# Shaping a nanobody against a Leeuwenhoekiella lipocalin-like protein

The target was a lipocalin-like domain-containing protein from Leeuwenhoekiella, possibly a single domain of it.

Target sequence: MYRFSFKSVNLLLGVLVLLTSCLEVKEDDRYPYTQDELMGAWETEIPLHQDEWTGITGVDLQANNQATIHLVDMSGAHEYTGSWEASGTQDLKVMEFSYDLKIEYTDPEMTRIHLGNVYVKDDQLVFSSSKLTLHKQE

Starting nanobody: QVQLVESGGGLVQAGGSLRLSCAASRSGSRIIRMGWYRQAPGKQRELVADIRRDGNTNYADSVKGRFTIARDNAKNTAYLQMNSLKPEDTAVYYCNAVDTYFDMELLWGQGTQVTVSS

The site centred on the target's strand from Met110 to Leu115, with nearby loops supplying His49, Val94 to Phe97, and Ser130. The nanobody's CDR3 and adjoining framework ran along that strand, with backbone hydrogen bonds from Met104, Leu106 and Trp108 to target Leu115, Ile113 and Thr111, respectively. Numbering is sequential along each chain and follows no antibody scheme.

Every structure and outcome here was computed, and none was measured at the bench. Each mutant was built from, and compared with, the best design so far, called the incumbent.

## 1. D103Q and L106M

Together, D103Q and L106M were predicted to destabilize the complex severely. The binder's Asp103 had hydrogen-bonded to target Ser130, while its Leu106 lay against target Val94, Phe97, Ile113 and Leu115. The mutant could not be placed reliably, so neither change could be singled out.

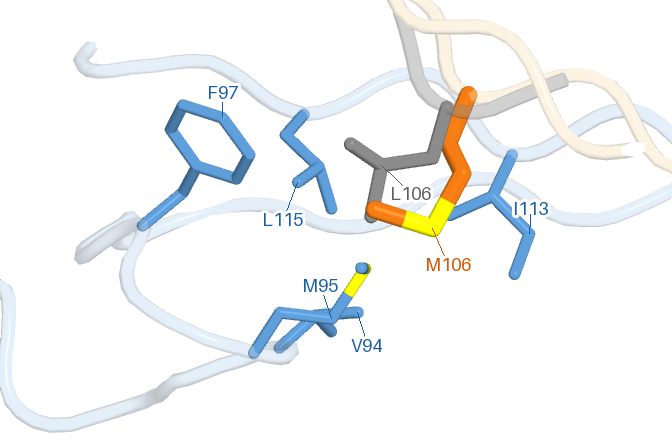
L106M beside target Val94, Phe97, Ile113 and Leu115, with the old side chain gray, the new one orange and target residues blue. Here and below, any dashes link polar atoms that lie close in one sampled model; the text counts only contacts that most of the models share.

## 2. D103I and L107Y

Combining D103I with L107Y was expected to reduce affinity sharply. Isoleucine could not supply the binder's side-chain hydrogen bonding to target Ser130, and tyrosine added bulk where leucine had met target Met110 and Arg112. Either might have mattered, but no dependable binding geometry emerged.

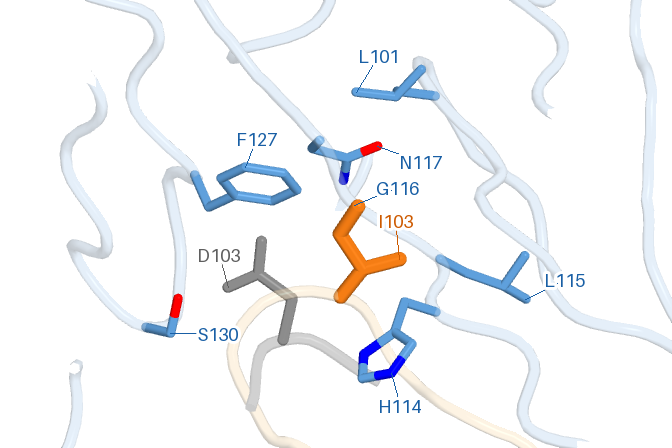
D103I, laid onto the earlier pose, near target His114, Phe127 and Ser130.

## 3. L107D

L107D alone was predicted to impair binding greatly. The binder's Leu107 had rested on target Met110 and Arg112, and the mutant's placement was uncertain. Although aspartate might seem a natural partner for arginine, this position probably needed nonpolar contact with the methionine and the arginine's hydrocarbon stem.

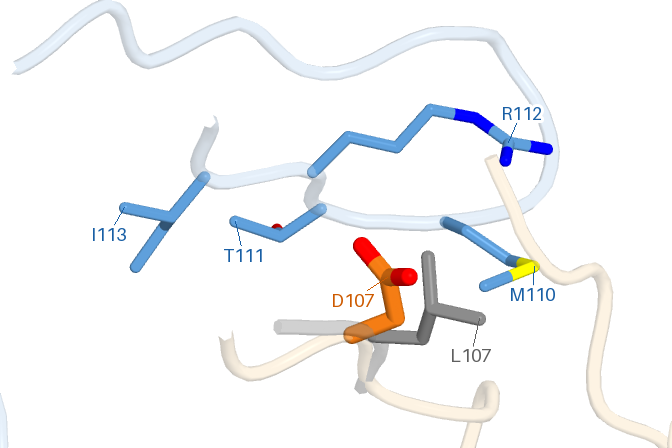
L107D, laid onto the earlier pose, beside target Met110 and Arg112.

## 4. N96Y and M104L

N96Y with M104L was predicted to improve binding, and this mutant became the incumbent. The binder's Asn96 had only grazed target Met95, whereas Tyr96 lay against it, a favorable pairing of aromatic ring and sulfur-bearing chain. Binder Leu104 kept methionine's contacts with target Phe97 and Leu115, although binder Glu105 let go of target His114. The credit could not be divided between the changes.

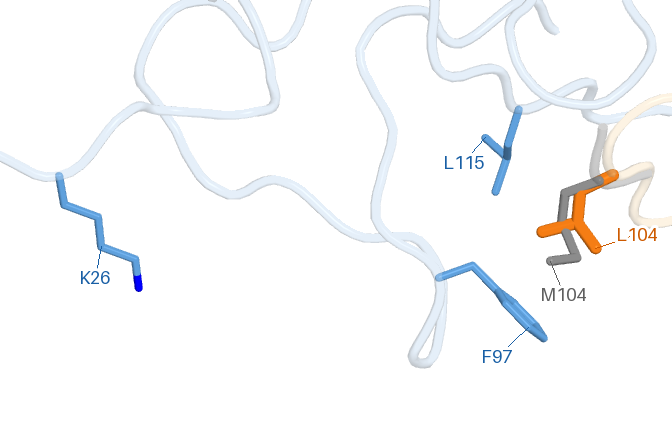
M104L beside target Phe97 and Leu115.

## 5. R33G and Y96F

The pair R33G and Y96F was predicted to diminish binding markedly. Glycine removed the salt bridge from the binder's Arg33 to target Glu96, while binder Phe96 still met target Met95. Binder Gln1 also lost target Leu71 and Tyr105. The missing salt bridge was a plausible cause, though the lost tyrosine hydroxyl was never tested separately.

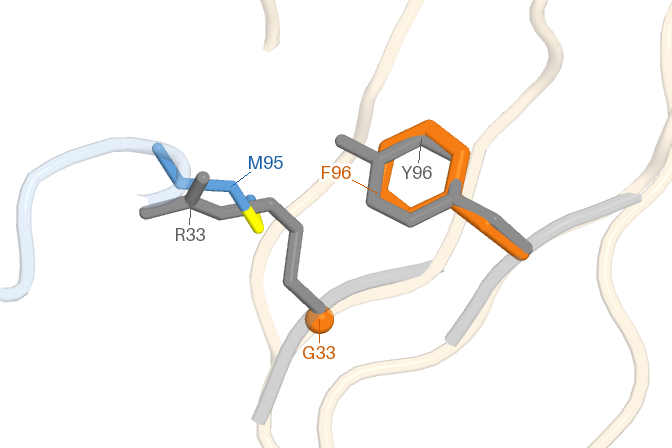
R33G and Y96F near target Met95, with the old binder laid onto the new pose.

## 6. L104I

L104I was expected to enhance affinity and was carried forward. Like leucine, the binder's Ile104 touched target Phe97 and Leu115 and kept the backbone bond to the latter. Binder Glu105 regained its hydrogen bond to target His114, while binder Tyr101 lost bonds to target His49 and Glu52. Isoleucine branches next to the backbone and favors extended strands, which may have steadied the pairing.

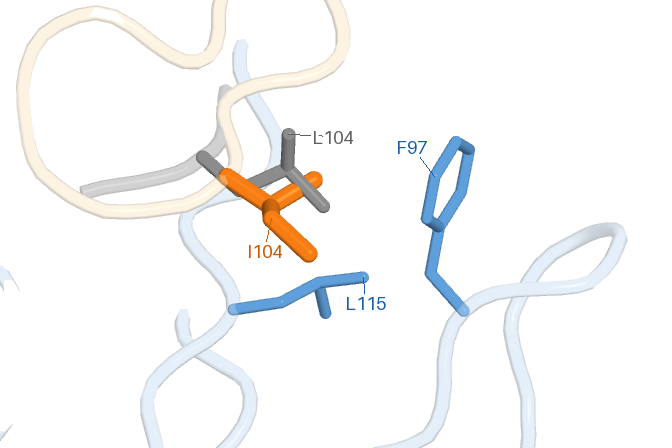
L104I against target Phe97 and Leu115.

## 7. F102D

F102D was predicted to leave binding essentially unchanged, so the incumbent stayed. The binder's Asp102 retained phenylalanine's contacts with target Leu48, His49 and Ser130 and added a hydrogen bond to His49. That bond perhaps offset the lost nonpolar surface; a ring was apparently dispensable here.

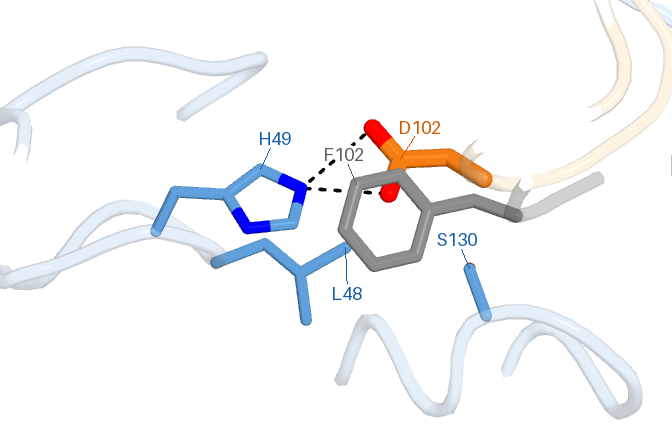
F102D among target Leu48, His49 and Ser130.

## 8. V98T and I104G

A large drop in affinity was expected from V98T with I104G. The binder's Val98 and Ile104 had both leaned on target Phe97, and no trustworthy arrangement was found without them. Threonine added polarity and glycine removed a side chain, probably stripping nonpolar cover from that ring.

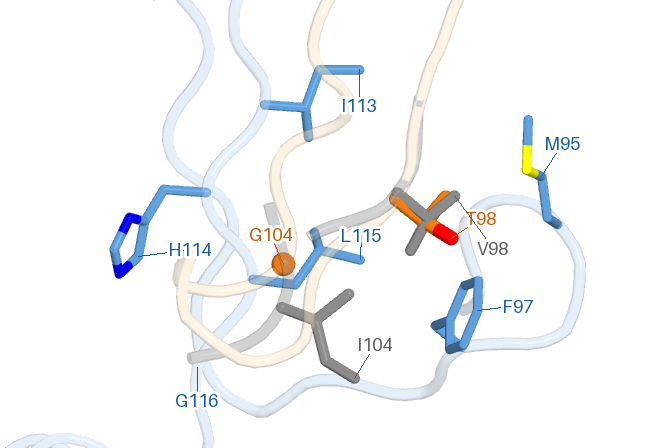
I104G and V98T, laid onto the earlier pose, near target Phe97 and Leu115.

## 9. R26P and D103W

R26P plus D103W was predicted to destabilize the complex greatly. Proline abolished the salt bridges from the binder's Arg26 to target Asp51 and Glu52. Binder Trp103 reached target Leu48, Ile56 and Leu132 and still bonded to His114, but gave up aspartate's hydrogen bonds to Ser130. The broader nonpolar contact apparently could not repay the polar losses.

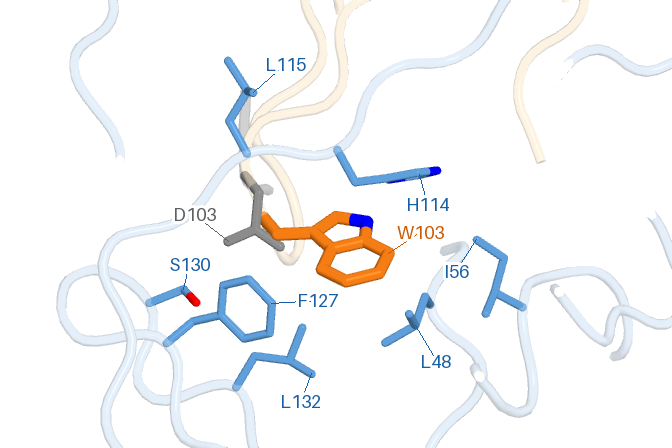
D103W among target Leu48, Ile56, His114, Phe127 and Leu132.

## 10. F102D and L106I

F102D with L106I was predicted to boost binding, and both changes entered the incumbent. The binder's Asp102 again hydrogen-bonded to target His49. Its Ile106 kept target Val94, Met95 and the backbone bond to Ile113, but no longer reached Leu115. Because F102D alone had been neutral, the gain pointed to L106I. The contacts did not explain it, though isoleucine's preference for strands might.

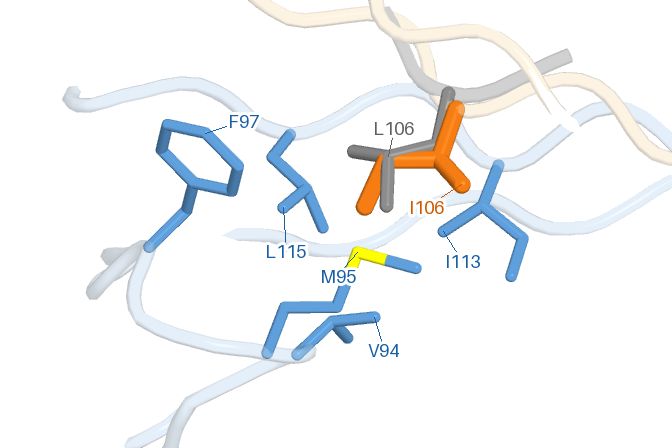
L106I near target Val94, Met95, Ile113 and Leu115.

## 11. R26K and I104F

Making R26K and I104F together was expected to reduce affinity substantially. Neither arginine nor lysine at binder position 26 held a lasting contact in these designs. Binder Phe104 still met target Phe97 and Leu115, but binder Asp102 lost its packing against target Leu48 and His49. The larger ring may have displaced the neighboring loop.

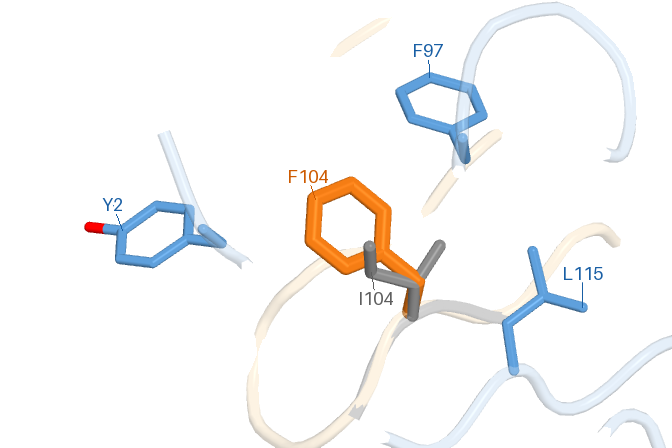
I104F beside target Phe97 and Leu115.

## 12. D103A and E105A

The double change D103A and E105A was predicted to impair binding severely. The binder's Asp103 had hydrogen-bonded to target His114 and Ser130, and its Glu105 to His114. The alanines lost these bonds, leaving Ala103 against target Phe127 and Ala105 only brushing the strand. Binder Asp102 lost contacts too, suggesting that the acidic pair had anchored this end of CDR3.

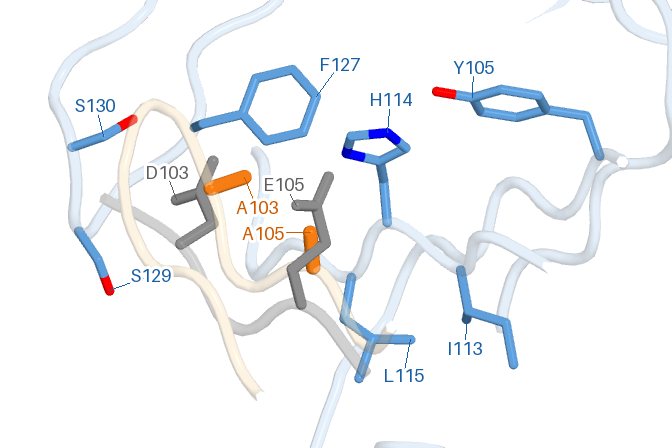
D103A and E105A near target His114, Phe127 and Ser130.

## 13. D102Y and I106L

D102Y with I106L was predicted to diminish binding. The binder's Tyr102 met target Trp53 and Ser130, abandoning Leu48 and His49, while its Leu106 recovered contact with target Leu115. The result fitted the earlier preference for isoleucine at 106, although losing the hydrogen bond to target His49 could have contributed.

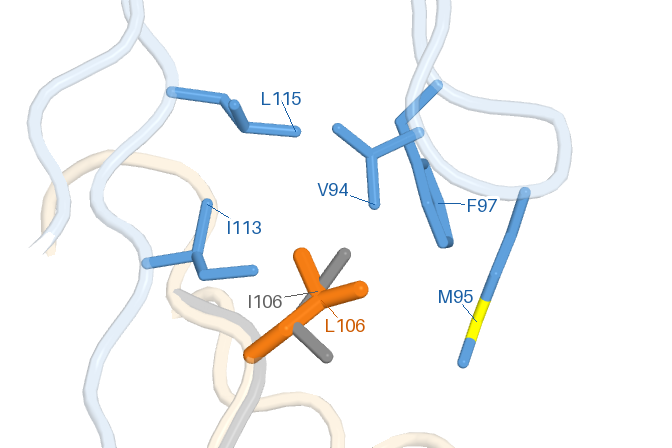
I106L near target Val94, Met95, Ile113 and Leu115.

## 14. Y101S and I106Y

For Y101S with I106Y, the prediction was a strongly destabilized complex. The binder's Tyr101 had touched target His49, and its Ile106 had nestled against target Val94 and Met95. A tyrosine may have been too large for that space, but without a credible placement its effect could not be separated from the serine's.

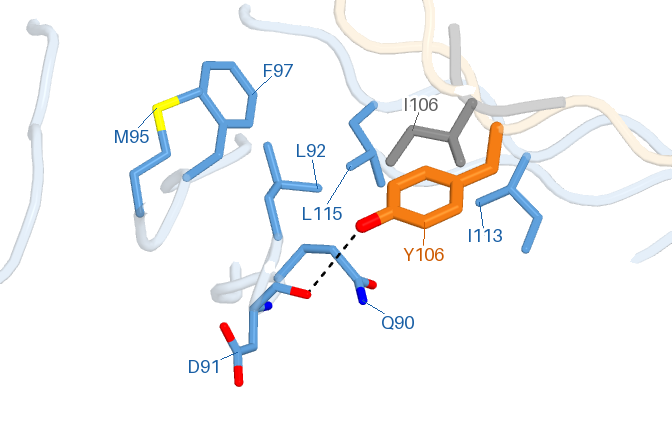
I106Y near target Met95, Phe97, Ile113 and Leu115.

## 15. Y96R and I106N

Y96R and I106N together were expected to reduce affinity drastically. The binder's Tyr96 and Ile106 had both contacted target Met95, and the mutant found no convincing fit. Putting a charge and an amide against this nonpolar patch was probably costly.

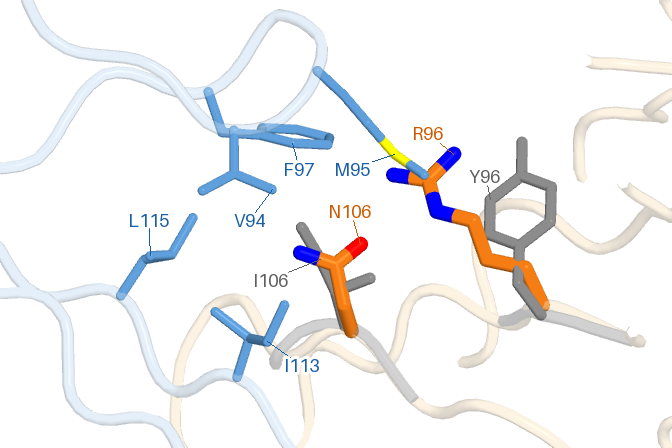
I106N and Y96R, laid onto the earlier pose, near target Val94, Met95 and Phe97.

## 16. Y101H

Y101H was predicted to make little difference to binding and was not kept. The binder's Tyr101 had rested on target His49, whereas His101 made no persistent contact. That contact therefore seemed to contribute little.

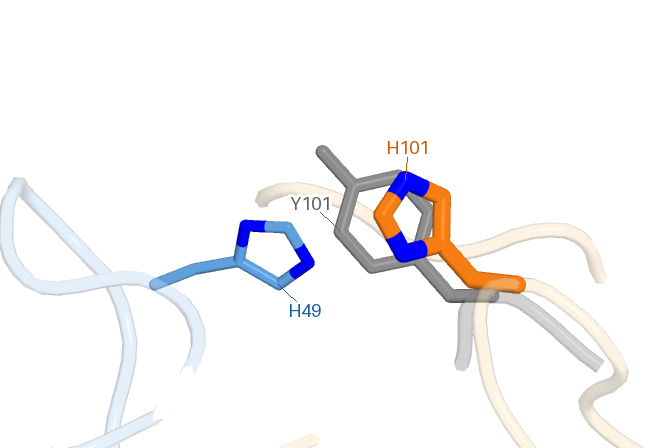
Y101H near target His49.

## 17. I32P and D103N

I32P with D103N was predicted to impair binding heavily. Proline removed only a glancing contact between the binder's Ile32 and target Phe97, though it might also have distorted CDR1. Binder Asn103 stayed against target His114 and Phe127 but lost the hydrogen bonds to His114 and Ser130. Since asparagine is about the size of aspartate, this hinted that the carboxylate itself mattered.

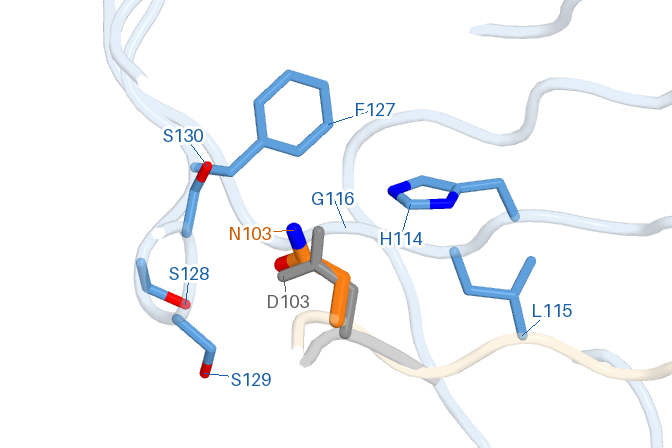
D103N near target His114, Phe127 and Ser130.

## The final design

The best design was mutant 10, carrying N96Y, F102D, M104I and L106I relative to the start. It was predicted to bind far better than the starting nanobody, with a confidently modelled interface.

Final nanobody: QVQLVESGGGLVQAGGSLRLSCAASRSGSRIIRMGWYRQAPGKQRELVADIRRDGNTNYADSVKGRFTIARDNAKNTAYLQMNSLKPEDTAVYYCYAVDTYDDIEILWGQGTQVTVSS

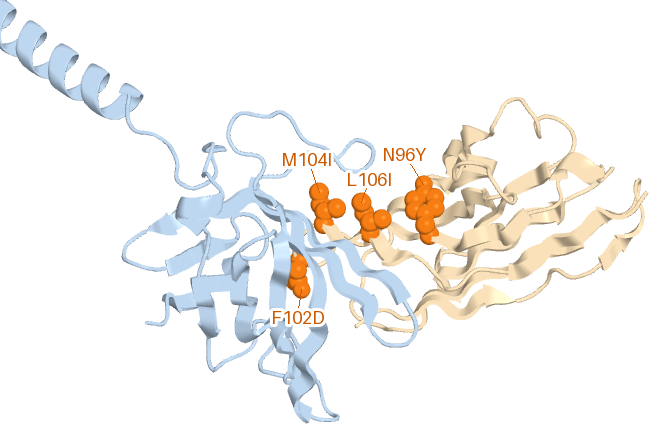
The final complex, with the target pale blue, the binder pale orange and side chains that differ from the start as orange spheres.

## What this target wants

The predictions favored a binder that paired its backbone with the target's strand at Thr111, Ile113 and Leu115, and covered target Val94, Met95 and Phe97 with nonpolar side chains. Isoleucine did best at binder positions 104 and 106, accompanied by Tyr96 and Val98. Mutants with glycine or phenylalanine at 104, or methionine, tyrosine or asparagine at 106, fared badly, though each carried another change.

Around target His114 and Ser130, the predictions favored the binder's Asp103, supported by Glu105. Every mutant replacing Asp103 did much worse, although none changed it alone. They also favored keeping binder Arg33 opposite target Glu96, and binder Leu107 against target Met110 and Arg112, where aspartate alone was highly damaging. Binder positions 101 and 102 were more forgiving, accepting histidine and aspartate respectively. The changes to avoid were those that crowded or emptied the nonpolar patch, put polar groups into it, or removed the charged anchors beside it.